Scientist: The target is a TolC family protein, and its site mixes greasy side chains with acidic ones and stretches of polar backbone. How does a binder cover the nonpolar parts while compensating the polar groups for the water they lose? Our starting point is a 74-residue helical minibinder.

Target: MPPSLKSFINSCLFLCLFIVQACTSDVEETQVLEAAQAYARQNSDIAVNIQAESILEDYARVKVTPKNPGEADEALMYLKKVKGRWEGISLGTGFSPEDYEKLGIPEKIR

Starting binder: SLSEEAKKAIEELKKIVAKYPDEKAKKIVYEKFSKLSDENLNAIYRSLPFAFDPSKAKIMEEAYKKVIEERKKQ

Co-folded model of the target and the binder:
Amino acid sequence: MPPSLKSFINSCLFLCLFIVQACTSDVEETQVLEAAQAYARQNSDIAVNIQAESILEDYARVKVTPKNPGEADEALMYLKKVKGRWEGISLGTGFSPEDYEKLGIPEKIR
Amino acid sequence: SLSEEAKKAIEELKKIVAKYPDEKAKKIVYEKFSKLSDENLNAIYRSLPFAFDPSKAKIMEEAYKKVIEERKKQ
Repeated sequence: MPPSLKSFINSCLFLCLFIVQACTSDVEETQVLEAAQAYARQNSDIAVNIQAESILEDYARVKVTPKNPGEADEALMYLKKVKGRWEGISLGTGFSPEDYEKLGIPEKIR
Repeated sequence: SLSEEAKKAIEELKKIVAKYPDEKAKKIVYEKFSKLSDENLNAIYRSLPFAFDPSKAKIMEEAYKKVIEERKKQ
């Protein structure tokens, strides 16, 4: 196999790895956002927009903003991946040290 | 959308949980919830995540559940 072809194949392999990584990140964020919407509907009647802020291992944090300005304050939601599925675990305007400890939220995503 | 009465009640609840230890706060919150209409009480309950951190929201939730159970017995 010529050296120039070998280099080209290696470059294509690295490019494919980036593409696969990007696709899996989009899918996981979508799963997080879908779980967050379900949790918000179960825990409030307020219509909200949800924005992913951080996904780290099996934990995620999203910002939850009322669609109607002034209806309520912005809130944060934490989610946990349990047996391959994302689930909301808590929603509040802030989280105390006690809240973080009880929920098992890693320091890096606080 | 919350009524002005419910919004005022939420502001009073914030002051109560800031001023008193949790056990005393629970008693005061329970007394206030007992005086509210079902409509306002339920509206406040649904808004708790947008007004409190989880630990303070739990105080309201426990008082809410107690009042609702008592009203079911009437």

Colleague: Every verdict on binding here comes from a computed assessment of a predicted structure, with nothing measured.

Scientist: What happens with Ser47Trp and Phe50Thr, both in the binder's third helix?

Colleague: This variant is predicted to bind far worse than the start. Binder Ser47 only grazes target Ile46, but Phe50 nestles among the target's Ile46, Val48, Val64, Ala72, Ala75 and Leu91. After the edits, no binding position is reliably predicted. Small, polar threonine probably covers that greasy patch poorly, though the bulky tryptophan may share the blame.

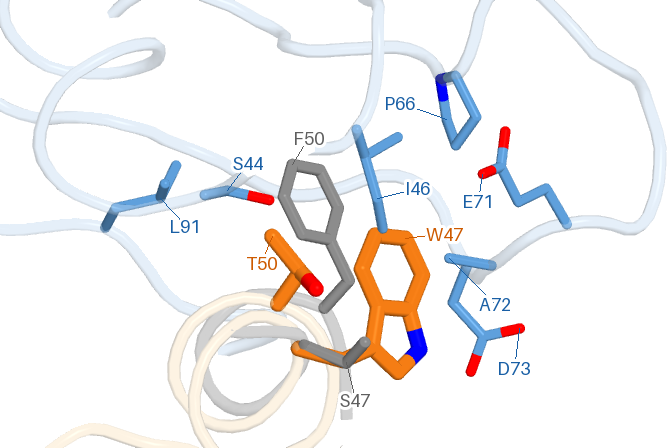
Phe50Thr and Ser47Trp are overlaid on the earlier pose, with old side chains gray, new ones orange and target residues, including Ile46, Ala72 and Leu91, blue. These views use one predicted model apiece and draw its polar contacts as dashes; the text counts only contacts that most of the models share.

Scientist: And Ala51Leu, in the same helix?

Colleague: Predicted binding is far worse. The binder's alanine just brushes target Thr93, and with leucine the complex becomes uncertain. So light a contact does not explain the loss.

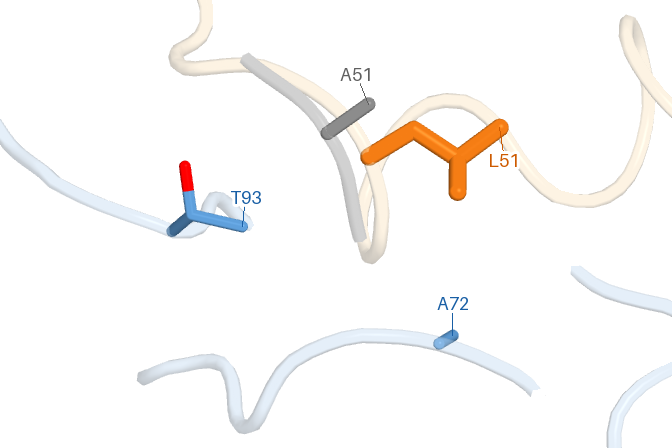
Ala51Leu is shown beside target Ala72 and Thr93.

Scientist: What about Phe52Tyr, in the following loop?

Colleague: It is predicted to bind worse. Binder Phe52 makes a backbone-to-backbone hydrogen bond with target Thr93, while the tyrosine variant cannot be placed with confidence. Tyrosine has the same backbone, so perhaps its added hydroxyl is awkward to accommodate.

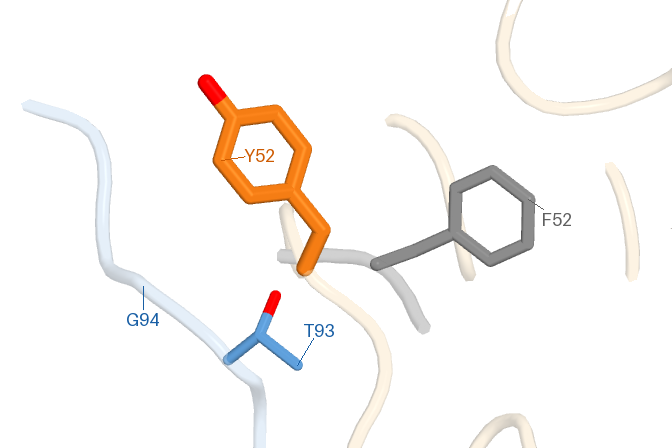
Phe52Tyr is overlaid on the earlier pose near target Thr93 and Gly94.

Scientist: Suppose we combine Ser1Asp, at the binder's amino terminus, with Lys32Val in its second helix?

Colleague: The pair is predicted to bind far worse. Binder Ser1 lightly touches target Glu71, Lys32 has no lasting target contact, and the variant has no dependable pose. Adding an acid and removing a base could disfavor approach to this acidic site, but neither edit is isolated.

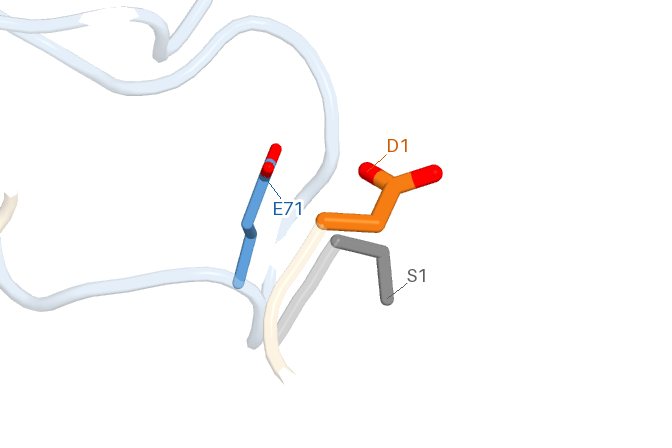
Ser1Asp appears next to target Glu71.

Scientist: How do Ala9Val in the first helix and Arg46Asn in the third fare together?

Colleague: They are predicted to bind better than the start, and both carry forward into the best design so far. Binder Arg46 forms a salt bridge with target Asp45. Asn46 instead lies against that aspartate, hydrogen bonds to its side chain and backbone, and uses its own backbone to bond to target Ser44. A short amide may fit this target loop more closely than a long, flexible arginine. Binder position 9 makes no steady target contact either way, but its contribution cannot be excluded.

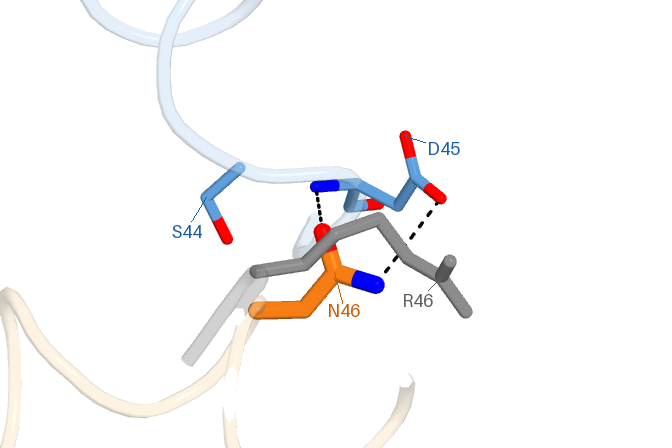
Arg46Asn is shown with target Ser44 and Asp45.

Scientist: From there, what does Pro49Leu do in the third helix?

Colleague: It is expected to bind far worse. Binder Pro49 rests on target Leu91 and shares a backbone hydrogen bond with target Thr93. With leucine, no convincing complex emerges. Both are nonpolar, so proline's compact, constrained shape may be what matters.

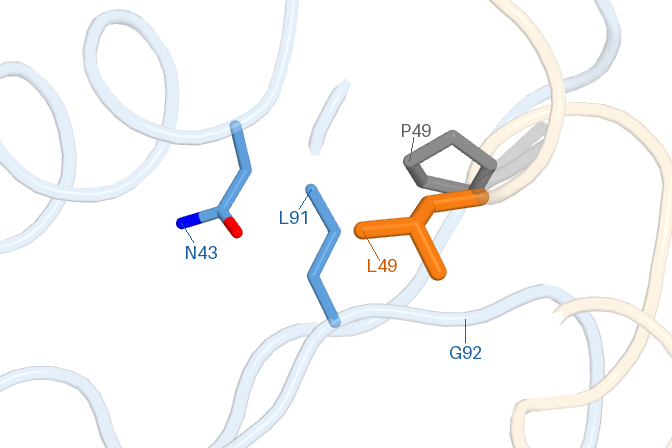
Pro49Leu is drawn with target Asn43, Leu91 and Gly92.

Scientist: And Ala51Phe?

Colleague: Predicted binding is about the same, so alanine stays. Where alanine skims target Thr93, the ring lies against target Ala72 and Asp73, and binder Lys14 gains a salt bridge to that aspartate. However, binder Phe50 loses its contact with Asp73, and the hydrogen bonds of binder Asn46 rearrange. Gains and losses may cancel. Size alone seems not to explain the earlier leucine result.

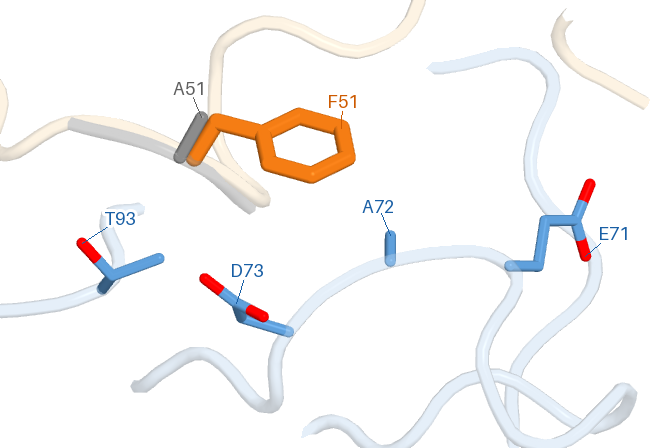
Ala51Phe appears among target Glu71, Ala72, Asp73 and Thr93.

Scientist: Back in the loop, what comes of Phe52Val?

Colleague: The variant is predicted to bind far worse. In the best design so far, the binder's Phe52 backbone hydrogen bonds with target Thr93, whereas valine leaves the docking unresolved. Valine branches close to the backbone and lacks the ring, either of which might alter the loop's shape.

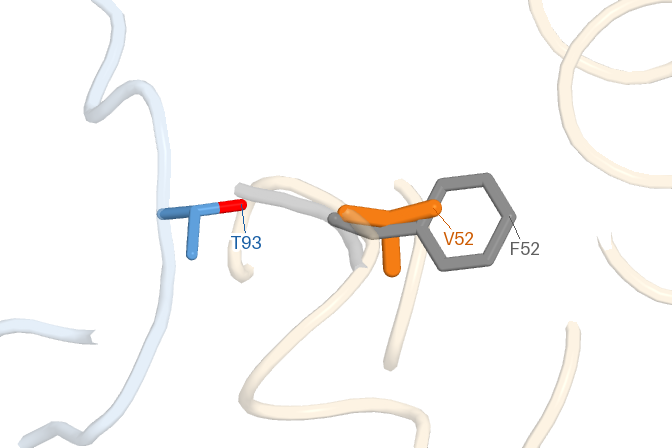
Phe52Val is shown beside target Thr93.

Scientist: What about Phe52Leu?

Colleague: Again, predicted binding is far worse, with no trustworthy pose to show the bonds to target Thr93. Leucine is greasy and branches farther out, so the missing ring is the likelier cause. That fits the milder loss with tyrosine, although backbone contacts alone do not reveal the ring's role.

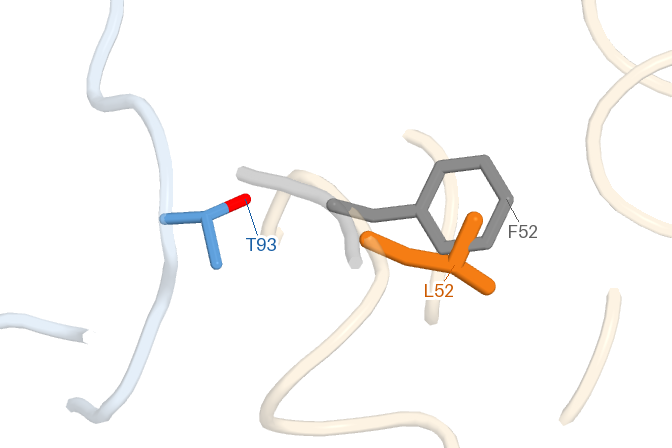
Phe52Leu is drawn near target Thr93.

Scientist: How does Phe50Ile do?

Colleague: It is predicted to bind far worse. Binder Phe50 now spans the target's Ile46, Val48, Val64, Pro66, Ala72, Asp73 and Ala75, while the isoleucine variant has no clear placement. I infer that this patch needs a broad, flat side chain as well as a nonpolar one.

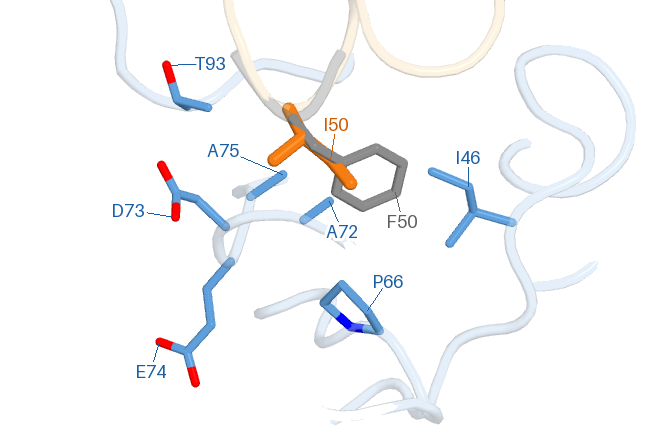
Phe50Ile is overlaid on the earlier pose among target residues including Ile46, Pro66, Ala72 and Ala75.

Scientist: What about Pro54Ala, at the start of the fourth helix?

Colleague: This one is predicted to bind far better, and the edit is kept. Binder Pro54 sits against target Phe95 and Asp99. Alanine retains the Phe95 contact and adds a backbone-to-backbone hydrogen bond with target Gly94. Binder Asp53 also gains a backbone hydrogen bond to target Thr93, though binder Ser55 loses a bond to target Asp99. Proline has no backbone NH to donate, so supplying one plausibly lets the chains pair more closely.

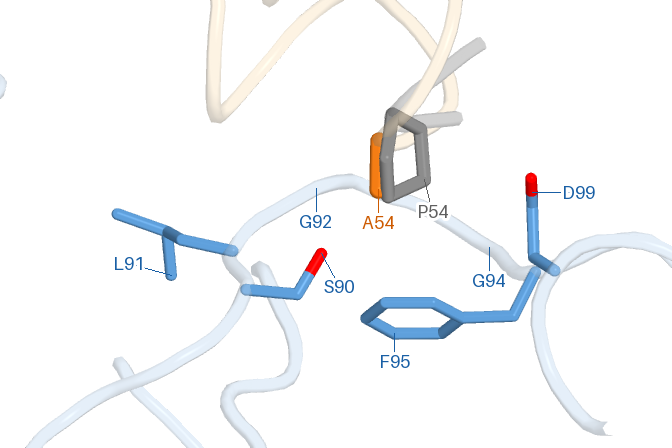
Pro54Ala is shown with target residues including Gly94, Phe95 and Asp99.

Scientist: And Asn46Phe on that design?

Colleague: The prediction is for far worse binding. The ring lies along target Asn43, Ser44 and Asp45, and the backbone bond to Ser44 survives, but asparagine's hydrogen bond to the Asp45 backbone disappears. Binder Phe50 also trades packing on target Asp73 for a backbone bond. Covering this polar loop seems a poor substitute for hydrogen bonding to it.

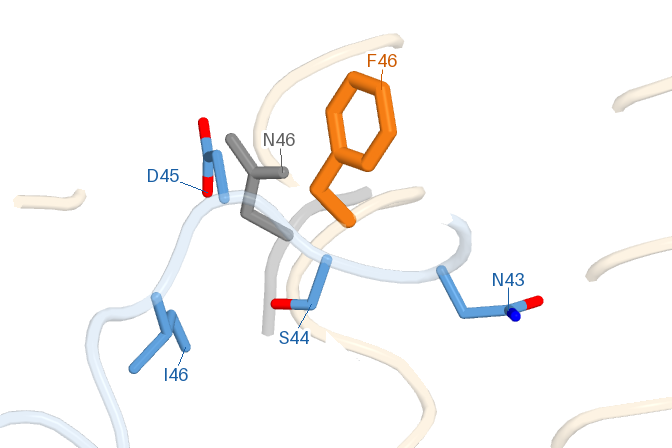
Asn46Phe appears beside target Asn43, Ser44, Asp45 and Ile46.

Scientist: What does Glu61Val do, farther along the fourth helix?

Colleague: It is predicted to bind better and joins the best design so far. Binder Glu61 only grazes target Asn43, and valine makes no persistent target contact. Removing negative charge near an acidic target might help, but the contacts do not explain the gain.

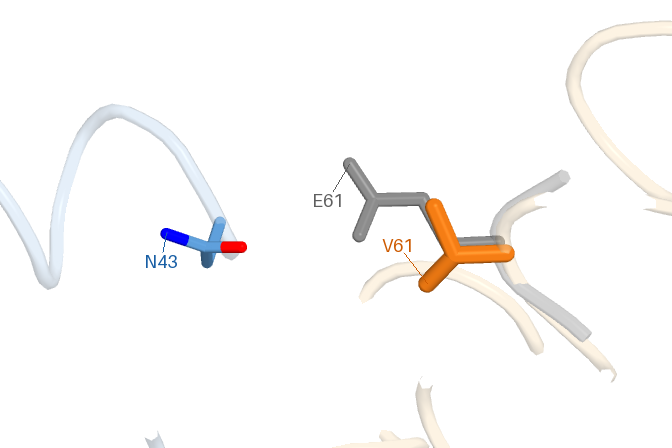
Glu61Val is drawn with target Asn43.

Scientist: How about Tyr45Gln with Ala51Ser, both in the third helix?

Colleague: Together they are predicted to bind worse. Binder Tyr45 brushes target Gln42 and Asn43, while glutamine brushes only Asn43. Binder Ser51 touches target Thr93 as lightly as alanine does, and binder Asn46 gains packing on target Ser44. These small shifts neither account for the loss nor single out an edit.

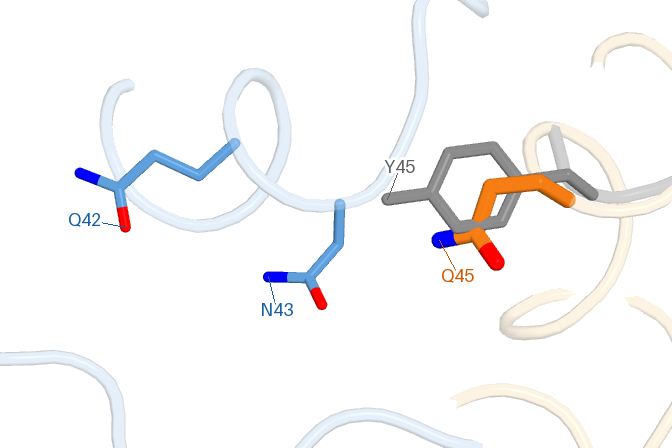
Tyr45Gln is shown near target Gln42 and Asn43.

Scientist: And Asn46Phe combined with Ala54Pro?

Colleague: Modelled binding is far worse. Binder position 46 loses its bond to the target's Asp45 backbone, position 54 its bond to target Gly94, and Asp53 its bond to target Thr93. Proline regains packing on target Asp99, but binder Asp53 now lies near that like charge. The earlier single edits suggest that both changes hurt.

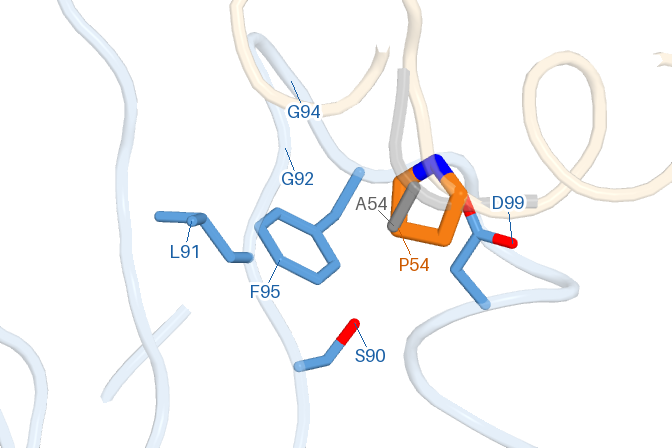
Ala54Pro appears with target residues including Gly94, Phe95 and Asp99.

Scientist: What if Asn46Phe comes with Pro49Trp?

Colleague: That variant is also predicted to bind far worse. Binder Asn46 bonds to target Ser44 and Asp45, and Pro49 rests on target Leu91, but their replacements give no reliable complex. Tryptophan may be too bulky, though Asn46Phe alone could account for a large loss.

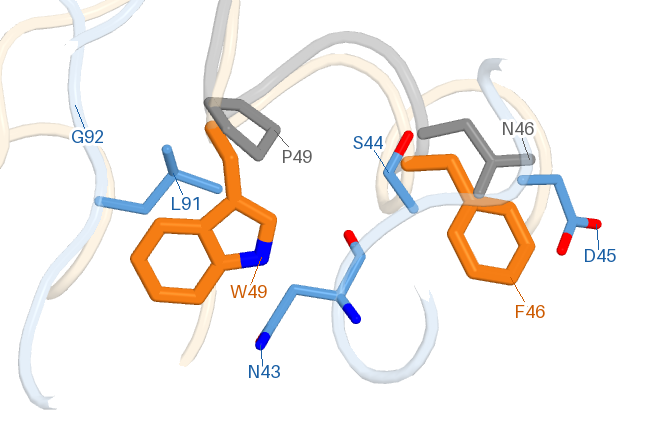
Asn46Phe and Pro49Trp are drawn with target residues including Ser44, Asp45 and Leu91.

Scientist: And Pro49Phe with Phe50Met?

Colleague: They are predicted to bind far worse than the best design so far. Binder Phe49 contacts target Asn43 and Leu91 but lacks proline's backbone bond to target Thr93. Binder Met50 still reaches the target's Ile46, Val48, Val64 and Ala72, adding Thr65 and a backbone bond to Asp73, but leaves Pro66 and Ala75. Binder Asn46 also loses its bond to the target's Asp45 backbone. Either edit could be disturbing the fit.

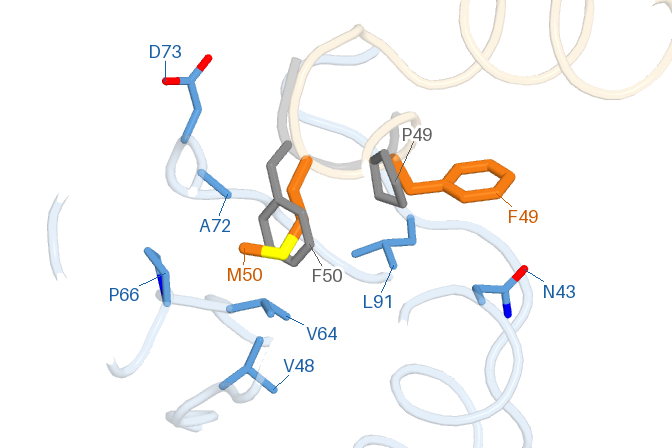
Pro49Phe and Phe50Met are shown among target residues including Asn43, Val48, Val64 and Leu91.

Scientist: Which design is best overall?

Colleague: The one carrying Ala9Val, Arg46Asn, Pro54Ala and Glu61Val. It is predicted to bind far better than the start, with a confidently modelled interface.

Final binder: SLSEEAKKVIEELKKIVAKYPDEKAKKIVYEKFSKLSDENLNAIYNSLPFAFDASKAKIMVEAYKKVIEERKKQ

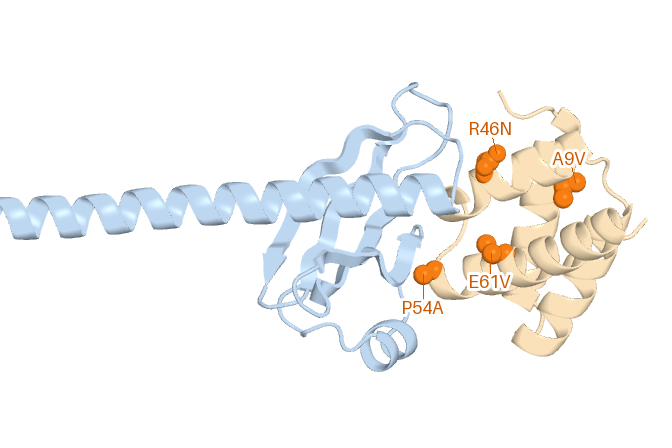
The whole final complex is shown with the target pale blue, the binder pale orange and side chains that differ from the start as orange spheres.

Scientist: So what does this target want from a binder?

Colleague: The predictions favor a nonpolar anchor flanked by hydrogen bonds to the target's backbone. On the binder, Phe50 supplies a broad ring for the greasy patch, and compact Pro49 sits on target Leu91. Position 46 suits a short amide that bonds to the target's Asp45 loop. The backbone of binder residues 52 to 54 pairs with target Thr93 and Gly94, doing best with phenylalanine at 52 and alanine, with its free NH, at 54. Valine is favored over glutamate at binder position 61, for unclear reasons.

The predictions argue against proline at binder position 54, phenylalanine at 46, leucine at 51, larger residues at 49 and giving up the ring at 50 or 52. At this site, they favor matching shape and satisfying backbone groups over simply adding nonpolar bulk.